# Side-chain chemistry of a minibinder for a HEPN-like nuclease

The target is a MAE_28990/MAE_18760 family HEPN-like nuclease from Actinomycetes.

Target sequence: MAAVTDDEFETLLDEEMGWRRIELQALATRLQSEANTNPTSPIARALTRSMSTLLYAHWEGYCKAVFEAYMKLILKRKPLVCDAADSLAVAHIQQLLRRIESGDSAATDSLLSMVRGKSSERIRLNSEKIVDTKSNLRYRVLSDIMRSLNIPIDEFELKRNLIDVQLCDARNEIAHGRASFPPANEVLALHINVVEMMESMRDLSIGQVRTKRYSWQA

Starting binder sequence: GKAELRVMIRRNSLQILAIQVYIKKLQDRLAKMTDGGERKRTQDLINALKGQLAEVQDKKAAVQEALAQ

Predicted starting complex, target first:
């Protein structure tokens, strides 16, 4: 599960992408066929709602898999705090504060050492606190995770409404049993956009590892 | 050389960050404290840390000036 090399990281991300793309494509193909026959039939509507929900699930699931793999890679490489990107150094200190609040005296010693100008520690992070999709991966939640990992979000800025409305709100409406019936053609278009976003996240994350963006750039 | 100066700036920046985070935590706790003695000790620590912060910021600025030359 945990990747150690750049190639292992890429392979993991491709494995996670592959089965998700296959599942989504199979459903999209059946939905297209039923919608061609009668887009408002009970089966076409059921497939549309199912597709909308699965599109959210795979978007959230892939993002989480990518971020968790990236975190594990960083933690296995164990960079010194002084050699880590600023956002990771901040996250390290925030984790120290949480450990201090829970009574961990070693974390108190570590923080005071940093206050006194000693920086011999290696990055220690709680991946569950950093990679937290909140079971509702809105743009703001996505942005918070990416900022903590020093991953630029620029490619997703124009996708804010797609993420919040077409993915999150739509999933929430359907999950709460509301009579929400997105048009089949819109959900089929959403499929294309979600796959594109997952591919962008893959490529961006591989680039982060190859260029060591988790490291401080002197 | 310049690489050594950049490392010095980085170490100062991390120290500044740690001090700022600690001050913020103490300020948040101070806002919730009611015991007068505890409040005084916390404020005294905050003030001492602010002094230390200014000193490290001055050291960082001096190294940054040296790097620019």
């Amino acid at each position: 599960m945990a990747a150690v090399t750049d190639d292992e990281f890429e392979t993991l991300l491709d494995e996670e992408m592959g089965w998700r793309r296959i599942e989504l494509q199979a459903l999209a193909t059946r939905l297209q066929s039923e919608a061609n026959t009668n887009p408002t039939s009970p089966i076409a509507r059921a497939l549309t709602r199912s597709m909308s929900t699965l599109l959210y699930a795979h978007w959230e699931g892939y993002c989480k898999a990518v971020f968790e793999a990236y975190m594990k890679l960083i933690l296995k490489r164990k960079p010194l705090v002084c050699d880590a990107a600023d956002s990771l150094a901040v996250a390290h200190i925030q984790q120290l504060l949480r450990r201090i609040e829970s009574g961990d005296s070693a974390a108190t010693d570590s923080l005071l050492s940093m206050v006194r100008g000693k920086s011999s520690e290696r990055i220690r992070l709680n991946s569950e606190k950093i990679v937290d999709t909140k079971s509702n991966l809105r743009y703001r939640v996505l942005s918070d995770i990416m900022r903590s990992l020093n991953i630029p979000i620029d490619e997703f800025e124009l996708k804010r409404n797609l993420i919040d409305v077409q993915l999150c709100d739509a999933r929430n409406e359907i999950a709460h049993g509301r009579a929400s019936f997105p048009p089949a053609n819109e959900v089929l278009a959403l499929h294309i956009n979600v796959v594109e976003m997952m591919e962008s996240m893959r490529d961006l994350s591989i680039g982060q590892v190859r260029t060591k963006r988790y490291s401080w750039q002197a | 050389g310049k690489a050594e100066l950049r490392v010095m700036i980085r170490r100062n920046s991390l120290q500044i960050l740690a001090i700022q985070v600690y001050i913020k935590k103490l300020q948040d706790r101070l806002a919730k404290m009611t015991d007068g003695g505890e409040r005084k000790r916390t404020q005294d620590l905050i003030n001492a840390l602010k002094g230390q912060l200014a000193e490290v910021q001055d050291k960082k600025a001096a190294v940054q000036e040296a790097l620019a030359q």

All structures and binding outcomes here are computer predictions, not measurements.

## The second binder helix and target V115

Trial 1 makes the substitution L49I in the starting design, our first reference. L49, on the binder's second helix, only grazes target V115. The predicted outcome for engagement of the target is an improvement. I49 has no lasting target contact, but binder V7 now meets target W216 and binder V21 meets target L111, while binder Q15 loses its packing against target V115. The benefit may be indirect, through the way the helices fit together. This variant becomes the reference.

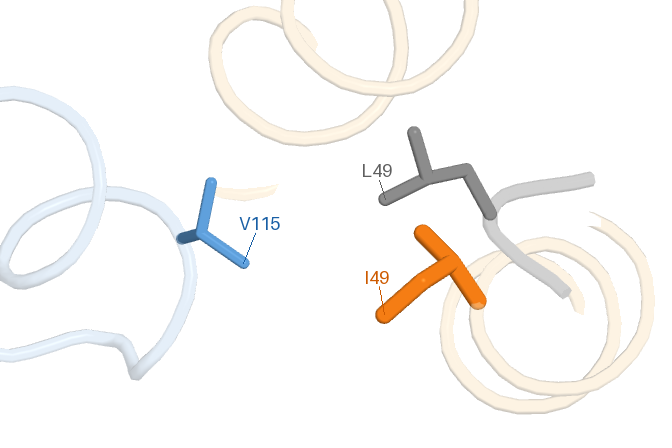
L49I beside target V115, with the old side chain in gray, the new one in orange and the target in blue. Only one of the repeated predictions is pictured each time, with dashes for its possible hydrogen bonds; a bond that most other predictions lack is treated as absent in the text.

## The first binder helix, the target's V81 loop and nearby helices

Trial 2 makes V7L+R10K+A18L on the first helix. Binder V7 and R10 rest against target W216, and R10 also forms a salt bridge with target D86 and hydrogen bonds to the backbone of target V81, C82 and A84. Binder A18 lies against target M114 and V115. With these substitutions in place, predicted binding falls sharply.

The binder shifts, L7 holds no contact, K10 touches target C82 and W216 and pairs with D83, and L18 reaches target I93 and L111 as well. Lysine cannot reproduce arginine's array of hydrogen bonds, and leucine may be too large at position 18, but their effects cannot be separated.

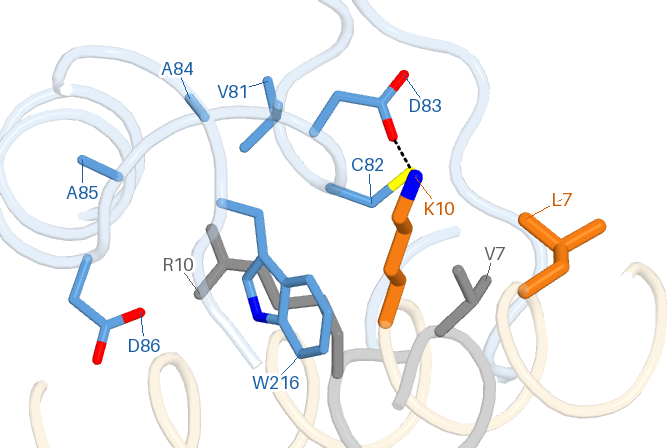
R10K and V7L with target V81, C82, D83, A84, D86 and W216.

Trial 3 makes L14F+L17D+Y22D. In the reference, binder L14 touches target V81 and C82, binder L17 touches target I93, and binder Y22 touches target L112 and V115. Computed for this set is much weaker binding. The binder cannot be placed reliably, so its new contacts are unknown. One plausible cause is the cost of pressing two charged aspartates against a hydrophobic surface.

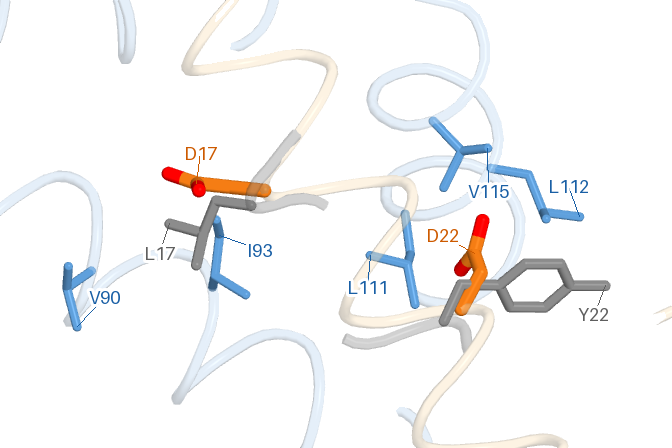
Y22D and L17D laid onto the reference pose, with target V90, I93, L111, L112 and V115.

Trial 4 makes R10F+L14G+Q52Y. Binder R10 and L14 both engage the target loop at V81 and C82, while Q52, on the second binder helix, hydrogen bonds to the backbone of target V115. The predicted outcome is a large loss, and no dependable bound arrangement emerges. Phenylalanine lacks arginine's charge and hydrogen-bond donors, and glycine removes packing and tends to destabilize a helix. Either could contribute, as could the bulky tyrosine.

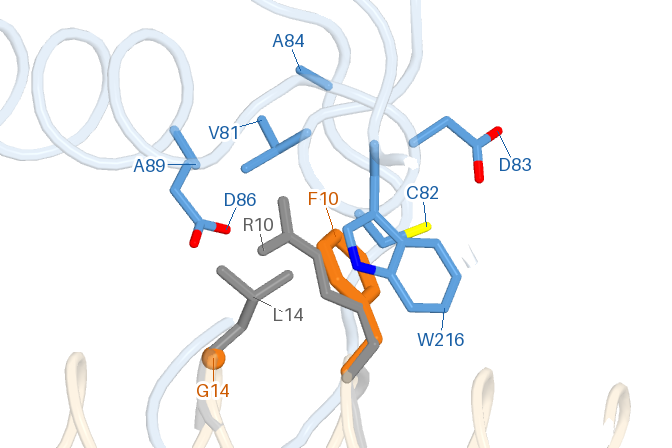
R10F and L14G laid onto the reference pose, with target V81, C82, D86, A89 and W216.

Trial 5 makes L14F alone, replacing the leucine that lies against target V81 and C82. With L14F in place, modelled binding falls. The ring keeps both partners and adds target A89 and M114. Binder R11 gains a salt bridge with target D83, but binder R10 loses its hydrogen bond to target V81. In this background, the extra packing may not repay the disturbance at the loop.

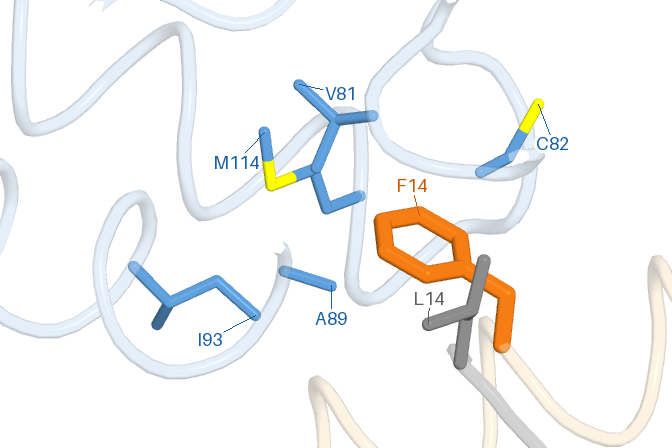
L14F among target V81, C82, A89, I93 and M114.

## The edges at target V115 and E101

Trial 6 makes G1S+Q52L. Binder G1, at the chain's tip, has no regular target partner, and binder Q52 bonds to the backbone of target V115. The calculation gives much weaker binding. S1 stays unengaged and L52 only brushes target V115. Binder Q15 and V21 gain packing, but contacts from binder V7, R10 and L17 to target W216, V81 and I93, respectively, are lost. Leucine's nonpolar side chain is a likely contributor, although this pair does not isolate it.

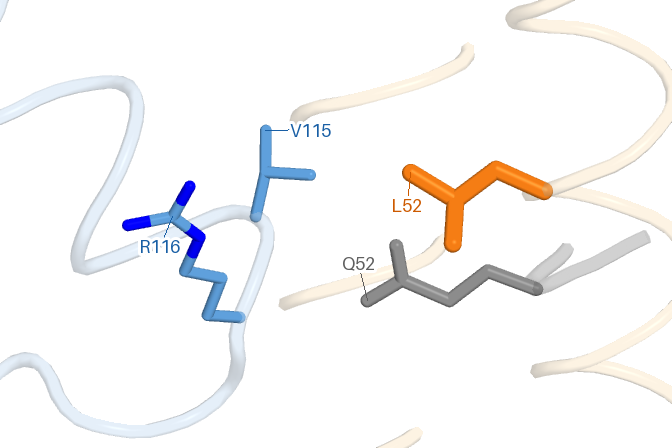
Q52L beside target V115 and R116.

Trial 7 makes K25E, farther along the first helix, where the lysine leans on target I100. The expected outcome for engagement is a loss. E25 sits close to target E101, and binder V7 and V21 lose touch with target W216 and L111. Repulsion between the two glutamates is the likely reason.

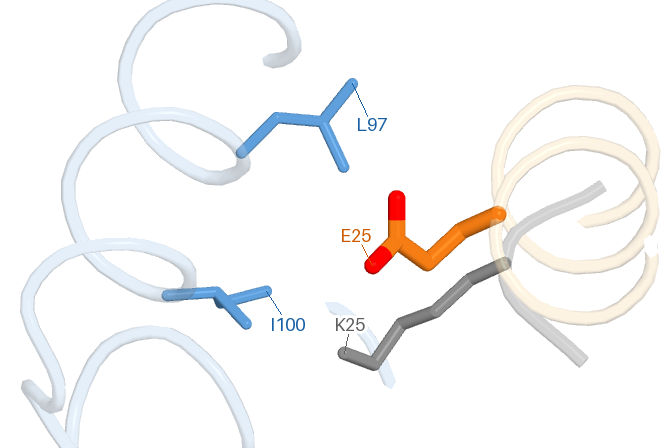
K25E with target L97 and I100.

Trial 8 makes R11H+K25H. Binder R11 skims target S119, and binder K25 contacts target I100. With both histidines in place, predicted binding rises. H11 rests on target C82 and H25 on target L97 and I100, although binder V21 leaves target L111. Compact, mostly neutral rings may suit these nonpolar neighbors better than long charged chains do. Neither substitution can be credited alone, and both join L49I in the new reference.

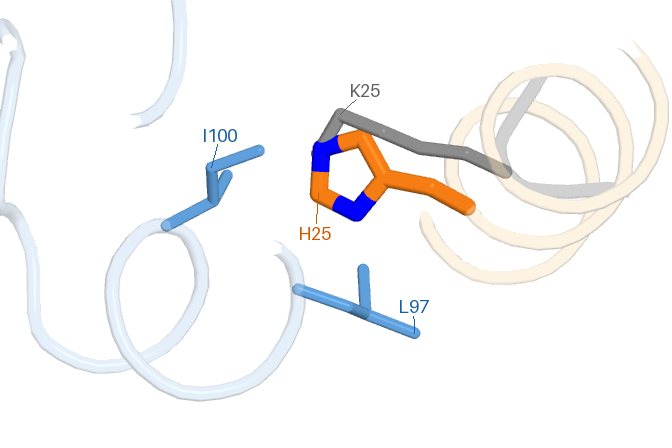
K25H with target L97 and I100.

Trial 9 makes Q52L alone, replacing the glutamine bonded to the backbone of target V115. Computed for Q52L is weaker binding. L52 again makes only a glancing contact with that valine. Despite some added packing elsewhere, binder V7, R10 and L17 lose the same contacts as in trial 6. The repetition suggests that leucine here alters how the first helix sits.

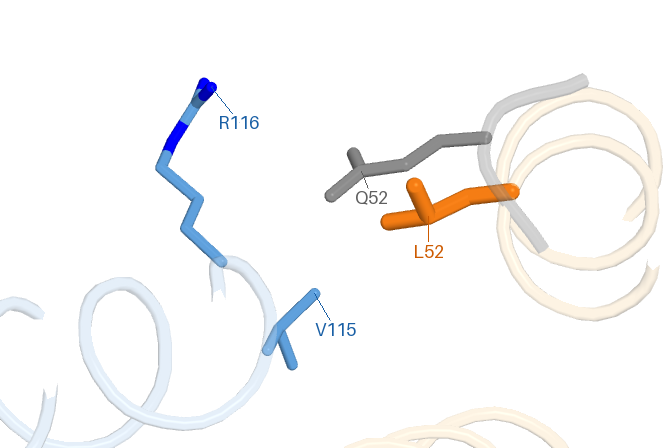
Q52L next to target V115 and R116.

## The hydrophobic center around target I93 and M114

Trial 10 makes R10M+L17F+A18F. Binder R10 bonds to the target's V81 loop and D86, binder L17 covers target V90 and I93, and binder A18 meets target M114 and V115. The predicted outcome is a severe loss. There is no trustworthy placement from which to read contacts. Methionine cannot replace arginine's polar interactions, and two added rings may crowd the center.

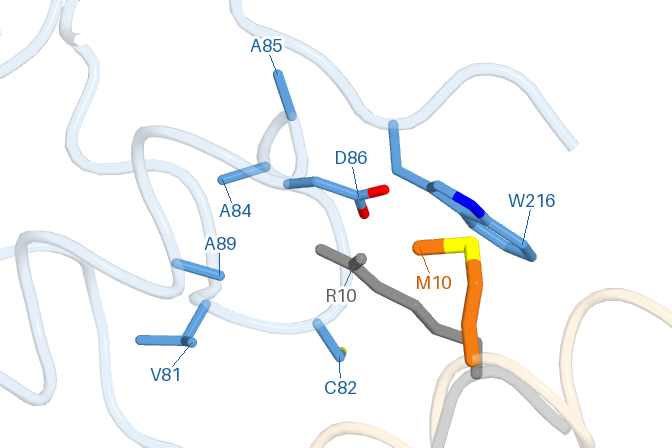
R10M laid onto the reference pose, with target V81, C82, A84, D86 and W216.

Trial 11 makes A18Y alone, at the alanine facing target M114 and V115. With tyrosine in place, computed binding falls steeply. Y18 contacts target I93, L96, L111 and M114, while binder L17 loses target V90. A longer list of neighbors need not mean a better fit. Alanine probably permits a close approach of the helices that a large side chain hinders, which also agrees with trial 2.

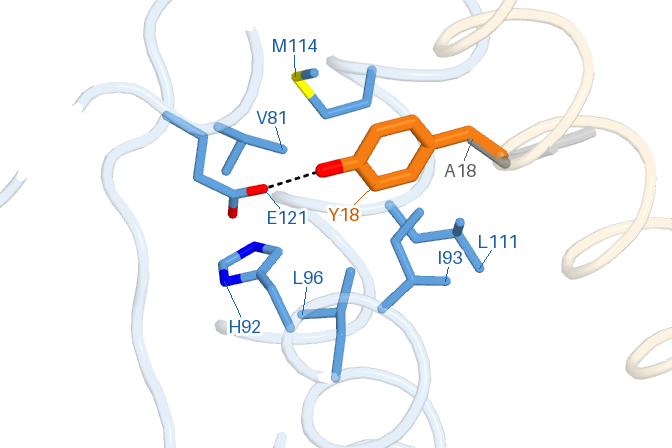
A18Y among target I93, L96, L111 and M114.

Trial 12 makes Q15Y+L17F+V21Q. Binder Q15 hydrogen bonds to the backbone of target V115 and touches target G117. Binder L17 lies on target V90 and I93, and binder V21 on target I93 and L97. The prediction is far weaker binding.

Y15 touches target M114 and G117 without the hydrogen bond, F17 keeps leucine's partners, and Q21 keeps only target L97. Binder R10, A18 and H25 also lose contacts. The missing backbone bond and a polar amide on a hydrophobic patch are both possible causes.

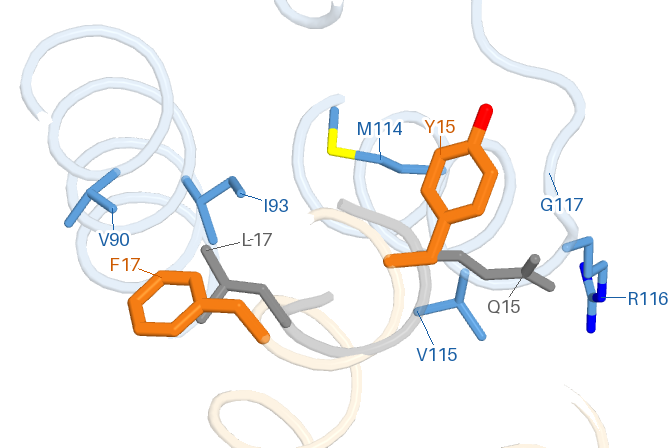
Q15Y and L17F with target V90, I93, M114, V115 and G117.

Trial 13 makes L17R+V21A+Q52E. Binder L17 and V21 together cover target V90, I93 and L97, and binder Q52 bonds to target V115. The modelled outcome is essentially no change, and the reference is kept. R17 still touches target V90, A21 scarcely reaches its former partners, and E52 has no persistent contact. Binder Q15 gains packing on target V115. Arginine's hydrocarbon stem may partly stand in for leucine, but the contacts do not fully explain this tolerance.

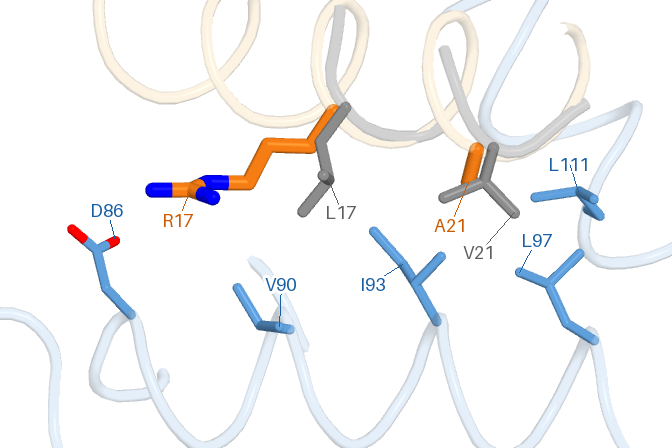
L17R and V21A with target D86, V90, I93, L97 and L111.

## The flanks at target W216, V115 and C82

Trial 14 makes R6W+R10W+Q52V. Binder R6 grazes target W216 and A218, binder R10 holds its network around the target's V81 loop, and binder Q52 bonds to target V115. With this set in place, expected binding drops greatly. W6 lies against target W216 and A218, W10 against target C82 and W216, and V52 finds no stable partner. Aromatic packing apparently fails to make up for the polar interactions removed. Every variant replacing R10 fares much worse, though always alongside other substitutions.

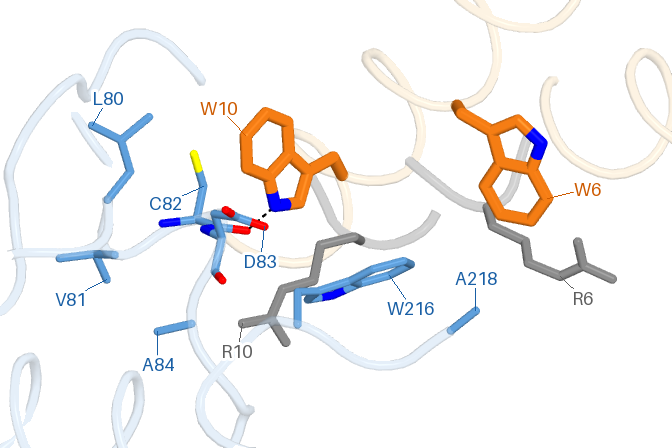
R10W and R6W with target V81, C82, D83, W216 and A218.

Trial 15 makes Q52N, shortening the side chain that bonds to the backbone of target V115. Computed for Q52N is roughly unaltered binding, so the reference stands. N52 makes no sustained target contact, which implies that the hydrogen bond itself is dispensable. The penalty for Q52L may instead reflect leucine's shape or hydrophobicity at a site that accepts polar groups.

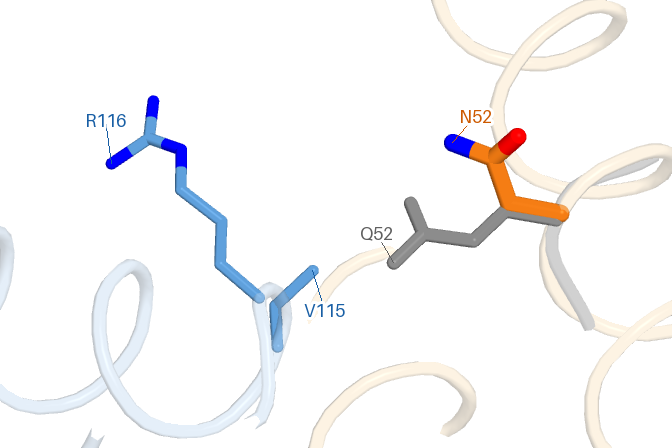
Q52N beside target V115 and R116.

Trial 16 makes L14F+Y22F+Q52L. Binder L14 touches target V81 and C82, binder Y22 touches target L111, L112 and V115, and binder Q52 bonds to target V115. The predicted outcome is about level, and the variant is not carried forward.

The binder settles differently, with F14 adding target A89 and M114, F22 meeting target L97 and L111, and L52 brushing target V115. Binder R10 gives up its bonds to target V81 and C82 and forms a salt bridge with target D83. L14F and Q52L were each unfavorable alone, so their effects seem to depend on the surrounding sequence and pose.

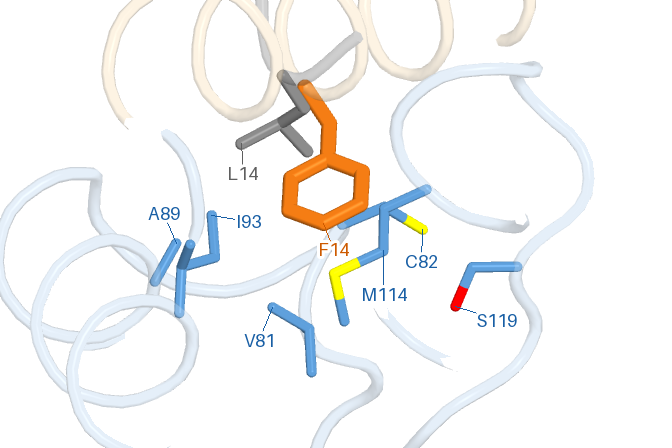
L14F with target V81, C82, A89, I93, M114 and S119.

Trial 17 makes H11D+L14F+I49L. Binder H11 rests on target C82, binder L14 on target V81 and C82, and binder I49 has no consistent target contact. With these substitutions in place, predicted binding rises, and the variant becomes the reference.

D11 and L49 lightly touch target C82 and V115, respectively, while F14 spans target V81, C82, A89 and M114. Binder R10 again trades backbone bonds for contact with target D83, and binder I9 replaces V7 against target W216. F14 has the same partners as in trial 5, so those alone cannot explain the gain. The rearrangement around R10 may help accommodate the ring, but no single substitution can be credited.

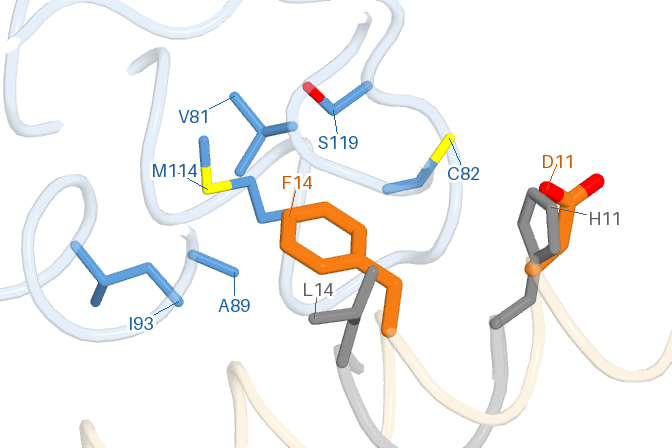
L14F and H11D with target V81, C82, A89, I93, M114 and S119.

## The whole interface

The trial 17 design is the best overall, with predicted binding far better than the start. It differs from the start by R11D+L14F+K25H, position 49 having returned to leucine.

Final binder sequence: GKAELRVMIRDNSFQILAIQVYIKHLQDRLAKMTDGGERKRTQDLINALKGQLAEVQDKKAAVQEALAQ

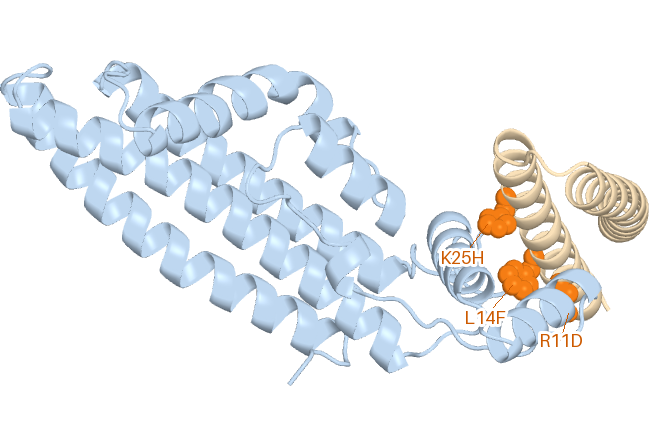
The final complex, with the target in pale blue, the binder in pale orange and the side chains that differ from the start as orange spheres.

The predictions favor a binder helix that lays a hydrophobic face across target V81, C82, V90, I93, L97, L111, M114 and V115. Binder positions 14, 17, 18, 19, 21 and 22 supply that face. Position 18 is best kept small, as alanine. Position 14 takes leucine or, in a suitable background, phenylalanine. Leucine at 17, isoleucine at 19, valine at 21 and an aromatic ring at 22 complete the face, although 17 and 21 show some latitude.

Around this center, the predictions favor polar side chains. Binder R10 engages target D86 or D83 and rests on target W216, which binder I9 and S13 also touch in the final design. Binder Q15 and Q52 bond to the backbone of target V115, with asparagine tolerated at 52. Binder H25 hydrogen bonds to target E101, and binder R29 forms a salt bridge with it.

The clearest things to avoid, on these predictions, are bulk at binder position 18, negative charge at 25 and leucine introduced alone at 52. Combined substitutions also caution against replacing R10 or Q15, placing glycine at 14, or putting aspartates at 17 and 22.